Designing an antibody against an HxlR family regulator

The target is an HxlR family transcriptional regulator from Bacteroidota, possibly a single domain of it: MYQKKLPEDLECGITITMRSFGGKWKPCIIDAIDKGFRRPSELHKVITEATPRVIDLQLRELETAGIVYKETGSGFPLYTAYYLTEKGESILPILALMNSWGLQNKSGVHDLQHQKKNRVICI

The starting antibody Fv, numbered sequentially along each chain: VH: QVQLQESGPGLVKPSQTLSLSCTVSGGSVSNIFDYWSWIRQYPGKGLEWIGYIDVAGTTEYNPSLKSRITISQHTSENQFSLKLNSVTVADTAVYYCARDHVGSGDGFGFSIWGQGTMVTVSS VL: QSVLTQPPSASGSPGQSVTISCTGTSSDPDLLAYVSWYQHHPGKAPKLIISEVNKRPSGVPDRFSGSKSGNTASLTVSGLQAEDEAEYYCSSRLPSRIFVFGGGTKLTVL

Backbone model:
Amino acid sequence: MYQKKLPEDLECGITITMRSFGGKWKPCIIDAIDKGFRRPSELHKVITEATPRVIDLQLRELETAGIVYKETGSGFPLYTAYYLTEKGESILPILALMNSWGLQNKSGVHDLQHQKKNRVICI
Amino acid sequence: QVQLQESGPGLVKPSQTLSLSCTVSGGSVSNIFDYWSWIRQYPGKGLEWIGYIDVAGTTEYNPSLKSRITISQHTSENQFSLKLNSVTVADTAVYYCARDHVGSGDGFGFSIWGQGTMVTVSS
Amino acid sequence: QSVLTQPPSASGSPGQSVTISCTGTSSDPDLLAYVSWYQHHPGKAPKLIISEVNKRPSGVPDRFSGSKSGNTASLTVSGLQAEDEAEYYCSSRLPSRIFVFGGGTKLTVL
């Protein structure tokens, strides 16, 4: 059975999107950065279900994809902070729609009713 | 070309609700990359951001006004609206609607504004 | 009670350069991460002239430029013309896409 005759670059836009910011934590990282959690140490504290190593790896992948950039040591910053690029900013409306759909289609909703508004994972 | 036009009463009595609409033409109020904002200017004073609504119906409001604001989207009329409750003379201002578009390459910010509508709060 | 402070006025002669400052009231790096500048002639809508600190939207003359250093963003208007007489506002996009405006600077062309 012939599987493919065309390169992967002809894949659908959904597949391209999932390659860019899909994955378990990348949407949560993007949302958290938009909400002001910009340092790796801050992200580790608010995304508690992921290990620091996983968060750091996904930050590097987002940087390589051109979705975030970091500010480092150009004056007197003692630490690294991440910011959304213009490409990263354009993802936020997509995440808002994904969140809206997810909330409308959840099961086991009673477990989610105890979450505080400061939890980044679902914003 | 996208254009915005404010409409509503020019005079509102104290303690009443100010209601304004913004009509979008040459584009859709449901565009996923647009944040629709209200901004006002008190006579002789600076600009004040009031709040926005996005394609998902998510709103964010100026914390100083949040308890009195409702921004809504009215897709069938291609409009979005502002309600400001319990107005006082301090709410006398020129009210603008504005579009904040992400991903255009020109940067984000309020690149398109309505002409503004003067609202006077007086007995 | 803006968290962004601008001088209330500035002036220059035709052909000169003027710089308008926008200073955060705290050292919070979020205050100046995403700075924009608006030109506002009385009776007209404000016009976005600088986005993202130093990016000039299409149609804005190149004599307008923006920069940031430390806790201060700056708008520079070079080659002043009479039409540049207006109010200028800095604005910052804060976390959760909350916006704040500076108090405005009235630029007079002498």

All structures here are computational predictions, and every outcome is calculated from their interfaces rather than measured.

1. Problem: What happens when heavy-chain Y35R/G103D is combined with light-chain S96L? Solution: Predicted binding is weaker, and the starting design remains the current lead. In the lead, heavy-chain Tyr35 rests against target Pro93, heavy-chain Gly103 grazes target Glu86 and Ser90, and light-chain Ser96 hydrogen-bonds to target Asp34, backbone to backbone. The variant cannot be placed reliably. An aspartate near Glu86 could be repelled, but no substitution can be singled out.

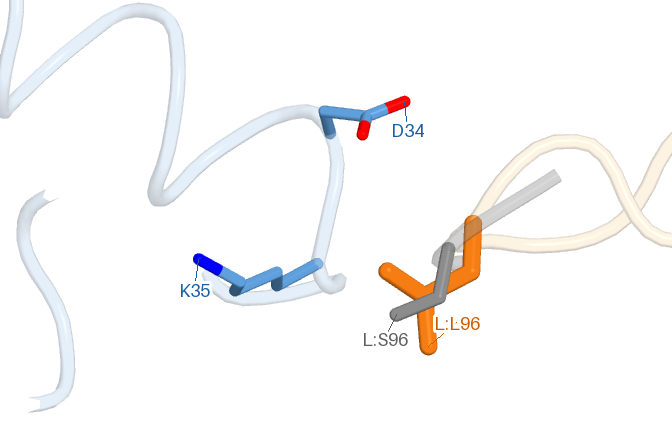
Light-chain S96L near target Asp34 and Lys35, with the old side chain gray, the new one orange and target residues blue. Only one of the repeated predictions is pictured each time, with dashes for its possible hydrogen bonds; the description keeps to bonds found in a majority of the models.

2. Problem: How does light-chain S96R fare alone? Solution: Predicted binding is essentially unchanged, so the lead stays. Arginine keeps the backbone hydrogen bond to target Asp34, which needs no particular side chain, and adds packing against target Lys35. Their like charges may offset that extra contact.

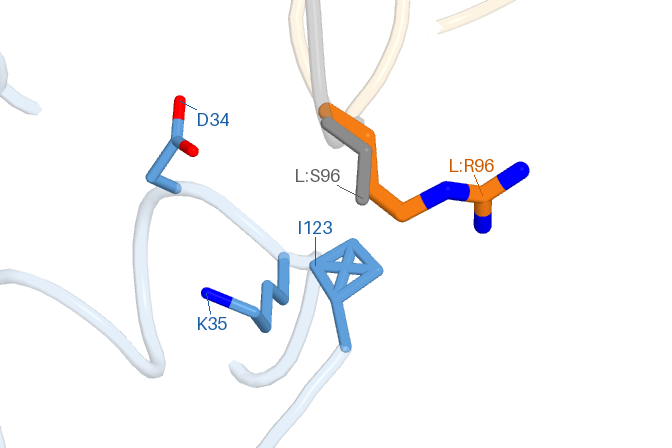
Light-chain S96R with target Asp34, Lys35 and Ile123.

3. Problem: What does heavy-chain S104T do together with light-chain Y34L/S96R? Solution: Affinity is expected to stay about level, and nothing is kept. Heavy-chain Thr104 preserves the backbone hydrogen bond to target Glu86, while light-chain Arg96 holds target Asp34 and lies against the similarly charged Lys35. Light-chain Leu34 gives up the tyrosine's packing on target Tyr83 and hydrogen bond to the Leu84 backbone, merely brushing Arg38. Light-chain Arg93 also loses target Asp34. The contacts do not explain why these losses cost so little.

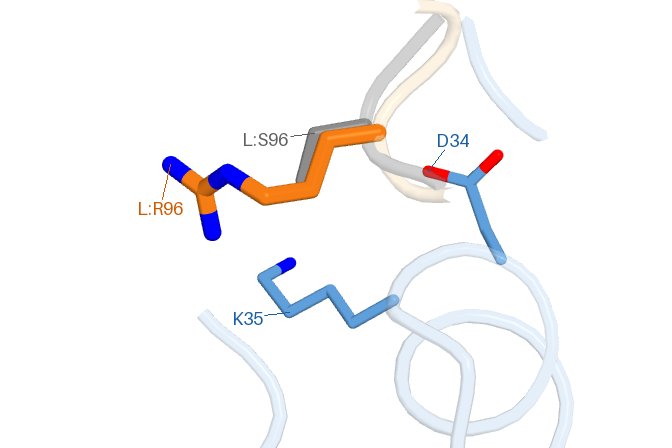
Light-chain S96R beside target Asp34 and Lys35.

4. Problem: What follows from heavy-chain A56W with light-chain R93A? Solution: The pair is computed to be strongly unfavorable, and the lead stands. Heavy-chain Ala56 in CDR-H2 fits against target Ala96 and Leu97, and light-chain Arg93 in CDR-L3 forms salt bridges with target Asp34 and Glu89. No dependable pose emerges for the variant. Tryptophan may crowd the helix, the missing positive charge may matter, or both.

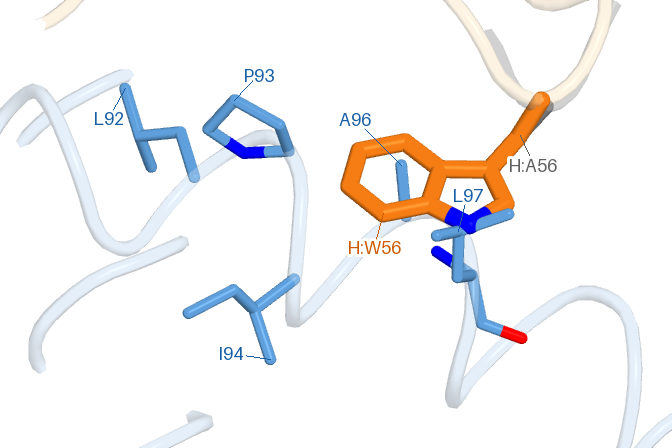
Heavy-chain A56W overlaid on the lead's pose, near target Pro93, Ala96 and Leu97.

5. Problem: How does heavy-chain Y35L/G107Y perform with light-chain R93S? Solution: Predicted binding is much weaker, so the set is dropped. It replaces the heavy-chain ring on target Pro93, enlarges a glycine that skims target Glu86, and again removes the light-chain charge paired with target Asp34 and Glu89. With the resulting pose uncertain, the responsibility cannot be divided.

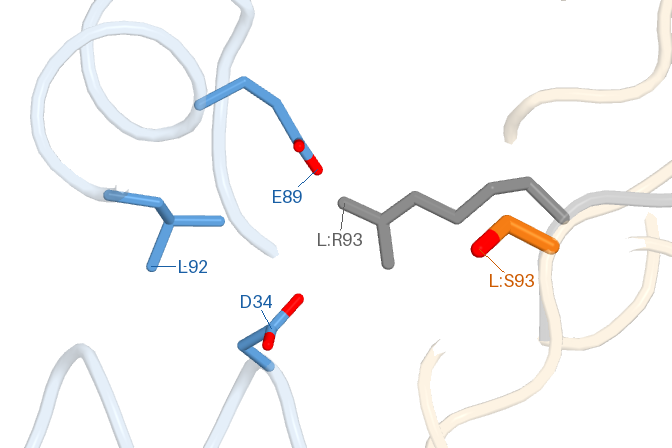
Light-chain R93S overlaid on the lead's pose, with target Asp34, Glu89 and Leu92.

6. Problem: What is the effect of heavy-chain Y35I by itself? Solution: It is expected to reduce affinity sharply and is not kept. Tyr35 in CDR-H1 packs against target Pro93, whereas the isoleucine variant finds no convincing placement. Aromatic rings stack well on proline, and this lead may rely on a contact that a shorter, branched side chain cannot supply.

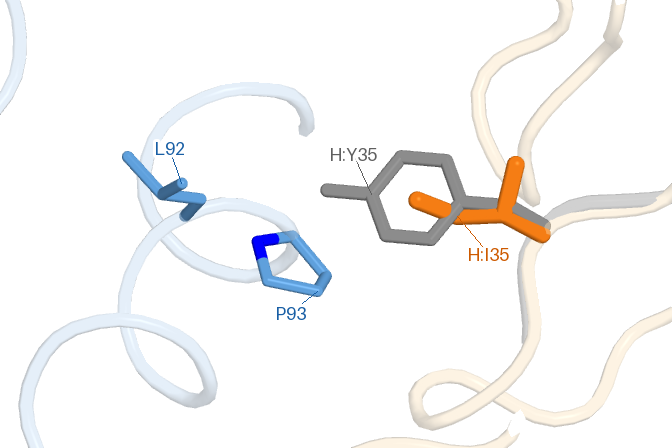
Heavy-chain Y35I overlaid on the lead's pose, beside target Leu92 and Pro93.

7. Problem: What does heavy-chain V55W do? Solution: Predicted binding becomes far weaker, leaving the lead in place. Val55 in CDR-H2 makes a compact hydrophobic contact with target Leu97, and with tryptophan the complex is no longer modelled reliably. The large ring plausibly lacks room against this helix.

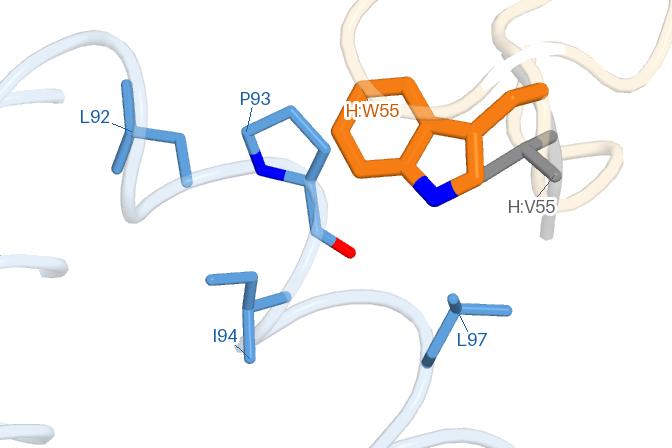
Heavy-chain V55W overlaid on the lead's pose, near target Pro93, Ile94 and Leu97.

8. Problem: How does the design respond to heavy-chain T58P? Solution: This substitution is computed to be highly unfavorable and is discarded. Thr58 only grazes target Ala96, so direct contact hardly explains why the variant has no clear pose. Proline restricts the backbone and removes its amide hydrogen, which may distort CDR-H2.

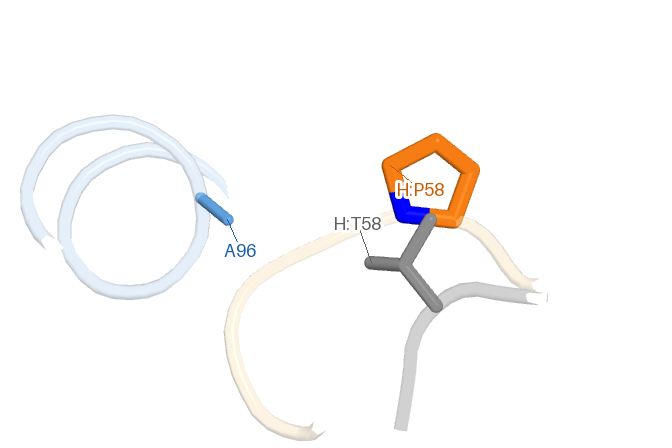
Heavy-chain T58P overlaid on the lead's pose, beside target Ala96.

9. Problem: What comes of heavy-chain F33L with light-chain E52R? Solution: There is little change in predicted binding, and the lead holds. Heavy-chain Leu33 packs on target Ser90 as the phenylalanine does. Light-chain Arg52 replaces a negative charge near target Glu86 and lies against that residue, but light-chain Lys55 loses its salt bridge there. Gain and loss may cancel.

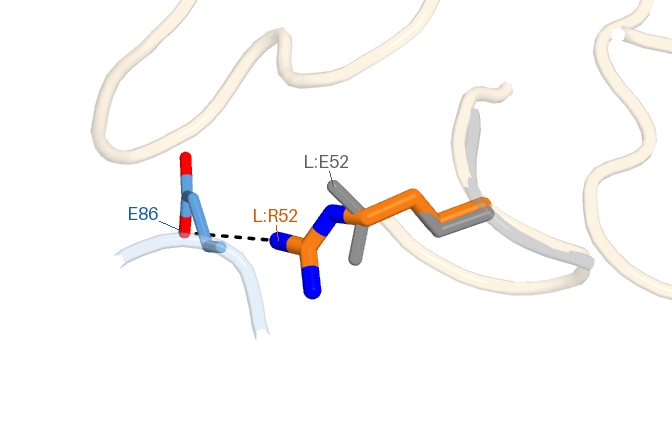
Light-chain E52R next to target Glu86.

10. Problem: What results from heavy-chain A56L with light-chain P95A? Solution: The combination is expected to reduce affinity, so it is set aside. In the lead, heavy-chain Ala56 meets target Ala96 and Leu97, and light-chain Pro95 lies on target Lys35 and Gly36. The variant's placement is doubtful. Leucine may fit poorly, or CDR-L3 may loosen without its proline.

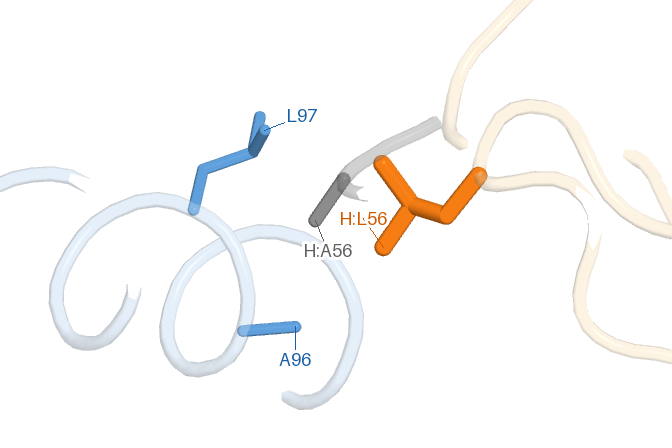
Heavy-chain A56L with target Ala96 and Leu97.

11. Problem: How does heavy-chain Y35F/D106F fare with light-chain P95V? Solution: Predicted binding is far weaker, and none is retained. Heavy-chain position 35 keeps a ring for target Pro93 but loses its hydroxyl, heavy-chain Asp106 at the edge of target Glu86 becomes bulky and nonpolar, and the light-chain proline on target Lys35 and Gly36 goes. Without a trustworthy pose, the cause stays open.

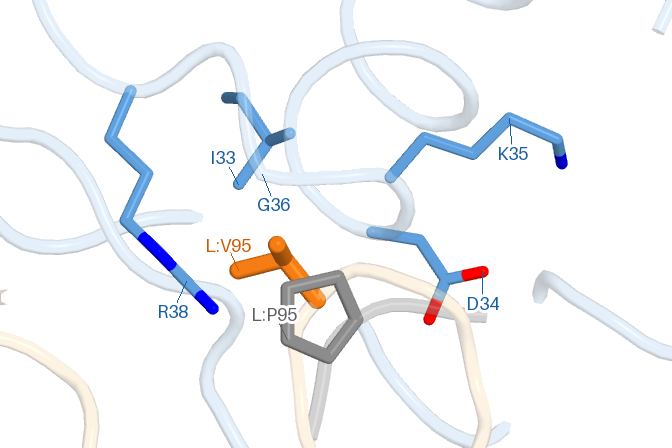
Light-chain P95V overlaid on the lead's pose, near target Asp34, Lys35, Gly36 and Arg38.

12. Problem: What does light-chain D30G/E52N do? Solution: Predicted binding is stronger, and this variant becomes the current lead. Gly30 surrenders the aspartate's salt bridge with target Arg38, while neutral Asn52 removes a like charge near target Glu86. Light-chain Pro29 now packs on target Tyr79, though heavy-chain Ser104 and Gly105 lose their backbone hydrogen bonds to Glu86. Less repulsion and a resettled CDR-L1 may outweigh the losses, but neither substitution is tested alone.

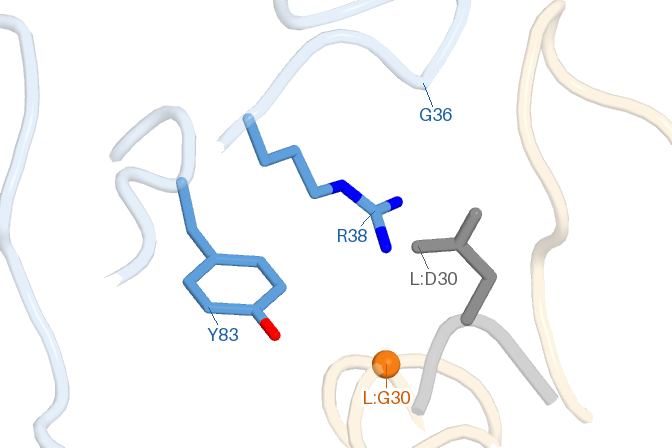
Light-chain D30G with target Gly36, Arg38 and Tyr83.

13. Problem: What is the effect of heavy-chain D100R? Solution: It is expected to enhance affinity and joins the lead. Asp100 in CDR-H3 has no stable target contact, whereas the long, positive arginine forms a salt bridge with target Glu89, which light-chain Arg97 relinquishes. Heavy-chain Tyr35 gains a hydrogen bond to the Glu89 backbone, and CDR-H2 shifts, bringing Asp54 onto target Pro93 and Val55 off target Leu97. Reversing the charge beside an acidic helix likely drives the gain.

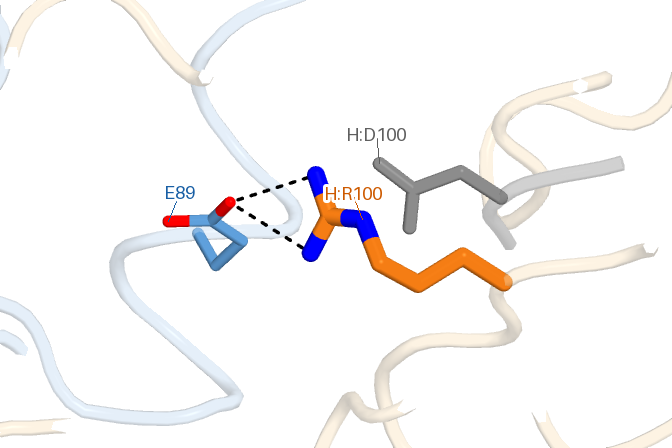
Heavy-chain D100R with target Glu89.

14. Problem: What happens with heavy-chain V102L and light-chain V53R/S96R? Solution: The set is computed to be favorable, and all three enter the lead. Heavy-chain Leu102 covers target Glu86, Glu89 and Ser90, like valine but with a larger side chain. Light-chain position 53, previously without steady contact, now forms a salt bridge with target Glu71 in place of light-chain Lys68. Light-chain Arg96 adds packing on target Lys35, while heavy-chain Tyr35 withdraws from target Glu89 and Pro93. Since S96R alone changes little in trial 2, the others may contribute more, though the background differs.

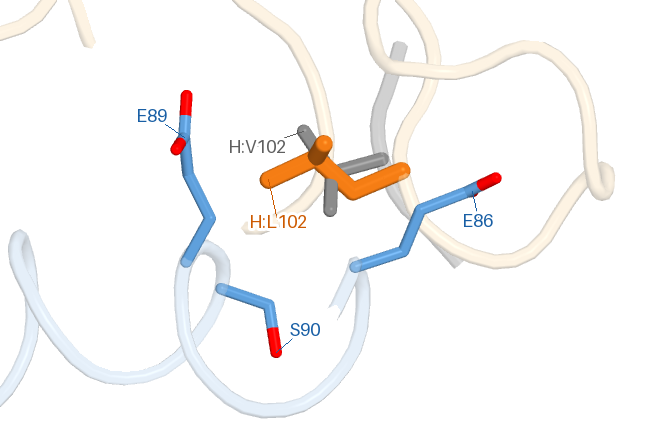
Heavy-chain V102L with target Glu86, Glu89 and Ser90.

15. Problem: How does heavy-chain Y35V/A56N behave with light-chain Y34K? Solution: Expected affinity is much the same, so the lead is retained. Heavy-chain Tyr35 now only skims the target, which may explain why valine is tolerated. Heavy-chain Asn56 keeps the packing on target Pro93 and Leu97 and adds a hydrogen bond to the Pro93 backbone. Light-chain Lys34 trades target Tyr83 and Leu84 for Tyr69. Neighboring contacts rearrange too, apparently with no net benefit.

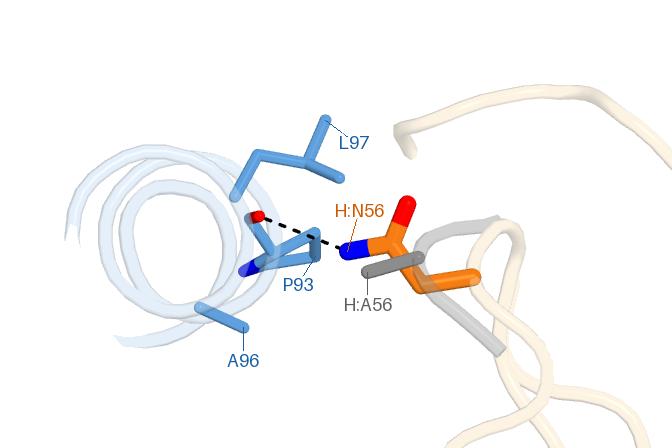
Heavy-chain A56N with target Pro93, Ala96 and Leu97.

16. Problem: What does light-chain Y34L do alone? Solution: Predicted binding hardly moves, and tyrosine stays. Leucine leaves target Tyr83 and the Leu84 backbone to pack on Tyr69. Light-chain Asp28 gains a hydrogen bond to target Tyr83 and light-chain Pro29 reaches target Thr72 and Gly73, while light-chain Arg93 loses target Asp34 and heavy-chain Phe108 leaves target Glu89. CDR-L1 seems able to sit in several comparable ways.

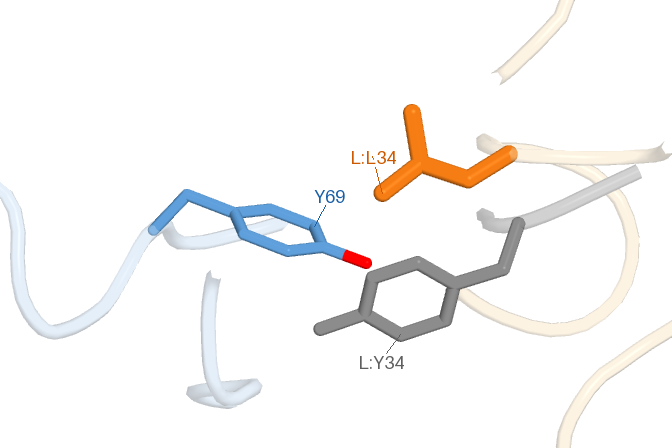
Light-chain Y34L beside target Tyr69, with the earlier binder overlaid on the new pose.

The best design comes from trial 14 and carries heavy-chain D100R/V102L and light-chain D30G/E52N/V53R/S96R. Its interface is modelled with confidence, and its predicted binding is far stronger than at the start: VH: QVQLQESGPGLVKPSQTLSLSCTVSGGSVSNIFDYWSWIRQYPGKGLEWIGYIDVAGTTEYNPSLKSRITISQHTSENQFSLKLNSVTVADTAVYYCARRHLGSGDGFGFSIWGQGTMVTVSS VL: QSVLTQPPSASGSPGQSVTISCTGTSSDPGLLAYVSWYQHHPGKAPKLIISNRNKRPSGVPDRFSGSKSGNTASLTVSGLQAEDEAEYYCSSRLPRRIFVFGGGTKLTVL

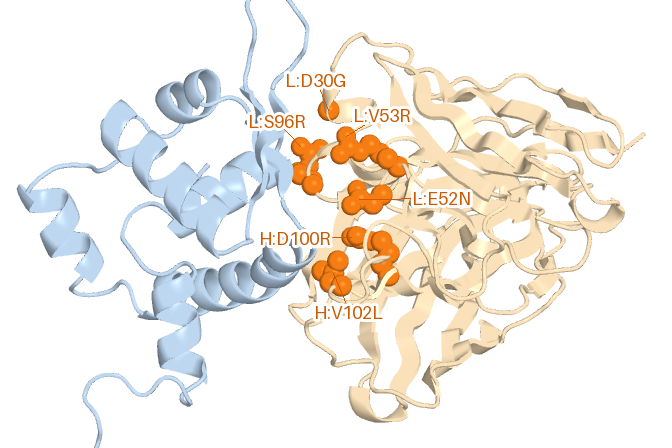
The final complex, with the target pale blue, the binder pale orange and side chains that differ from the start as orange spheres.

The predictions favor a binder that answers this target's acidic residues with positive charge. Arginines at heavy-chain 100 and light-chain 93 pair with target Glu89, light-chain Arg93 and Arg97 with Asp34, and light-chain Arg53 with Glu71. Target Glu86 takes hydrogen bonds from the backbone of heavy-chain residues 103 to 107, with nonpolar Leu102 and Phe108 alongside and a neutral residue at light-chain 52.

Around that core, the models favor compact side chains at heavy-chain 55 and 56, near target Pro93 and Leu97, a hydrophobic one at heavy-chain 33 on target Ser90, and light-chain prolines against target Tyr79 and Lys35. Light-chain 34 and 96 tolerate variety, and the salt bridge to target Arg38 appears dispensable. The predictions argue against tryptophan at heavy-chain 55, proline at heavy-chain 58, and shrinking heavy-chain Tyr35 while it rests on target Pro93. Removing light-chain Arg93 or Pro95 also looks risky, although both are tested only in combinations.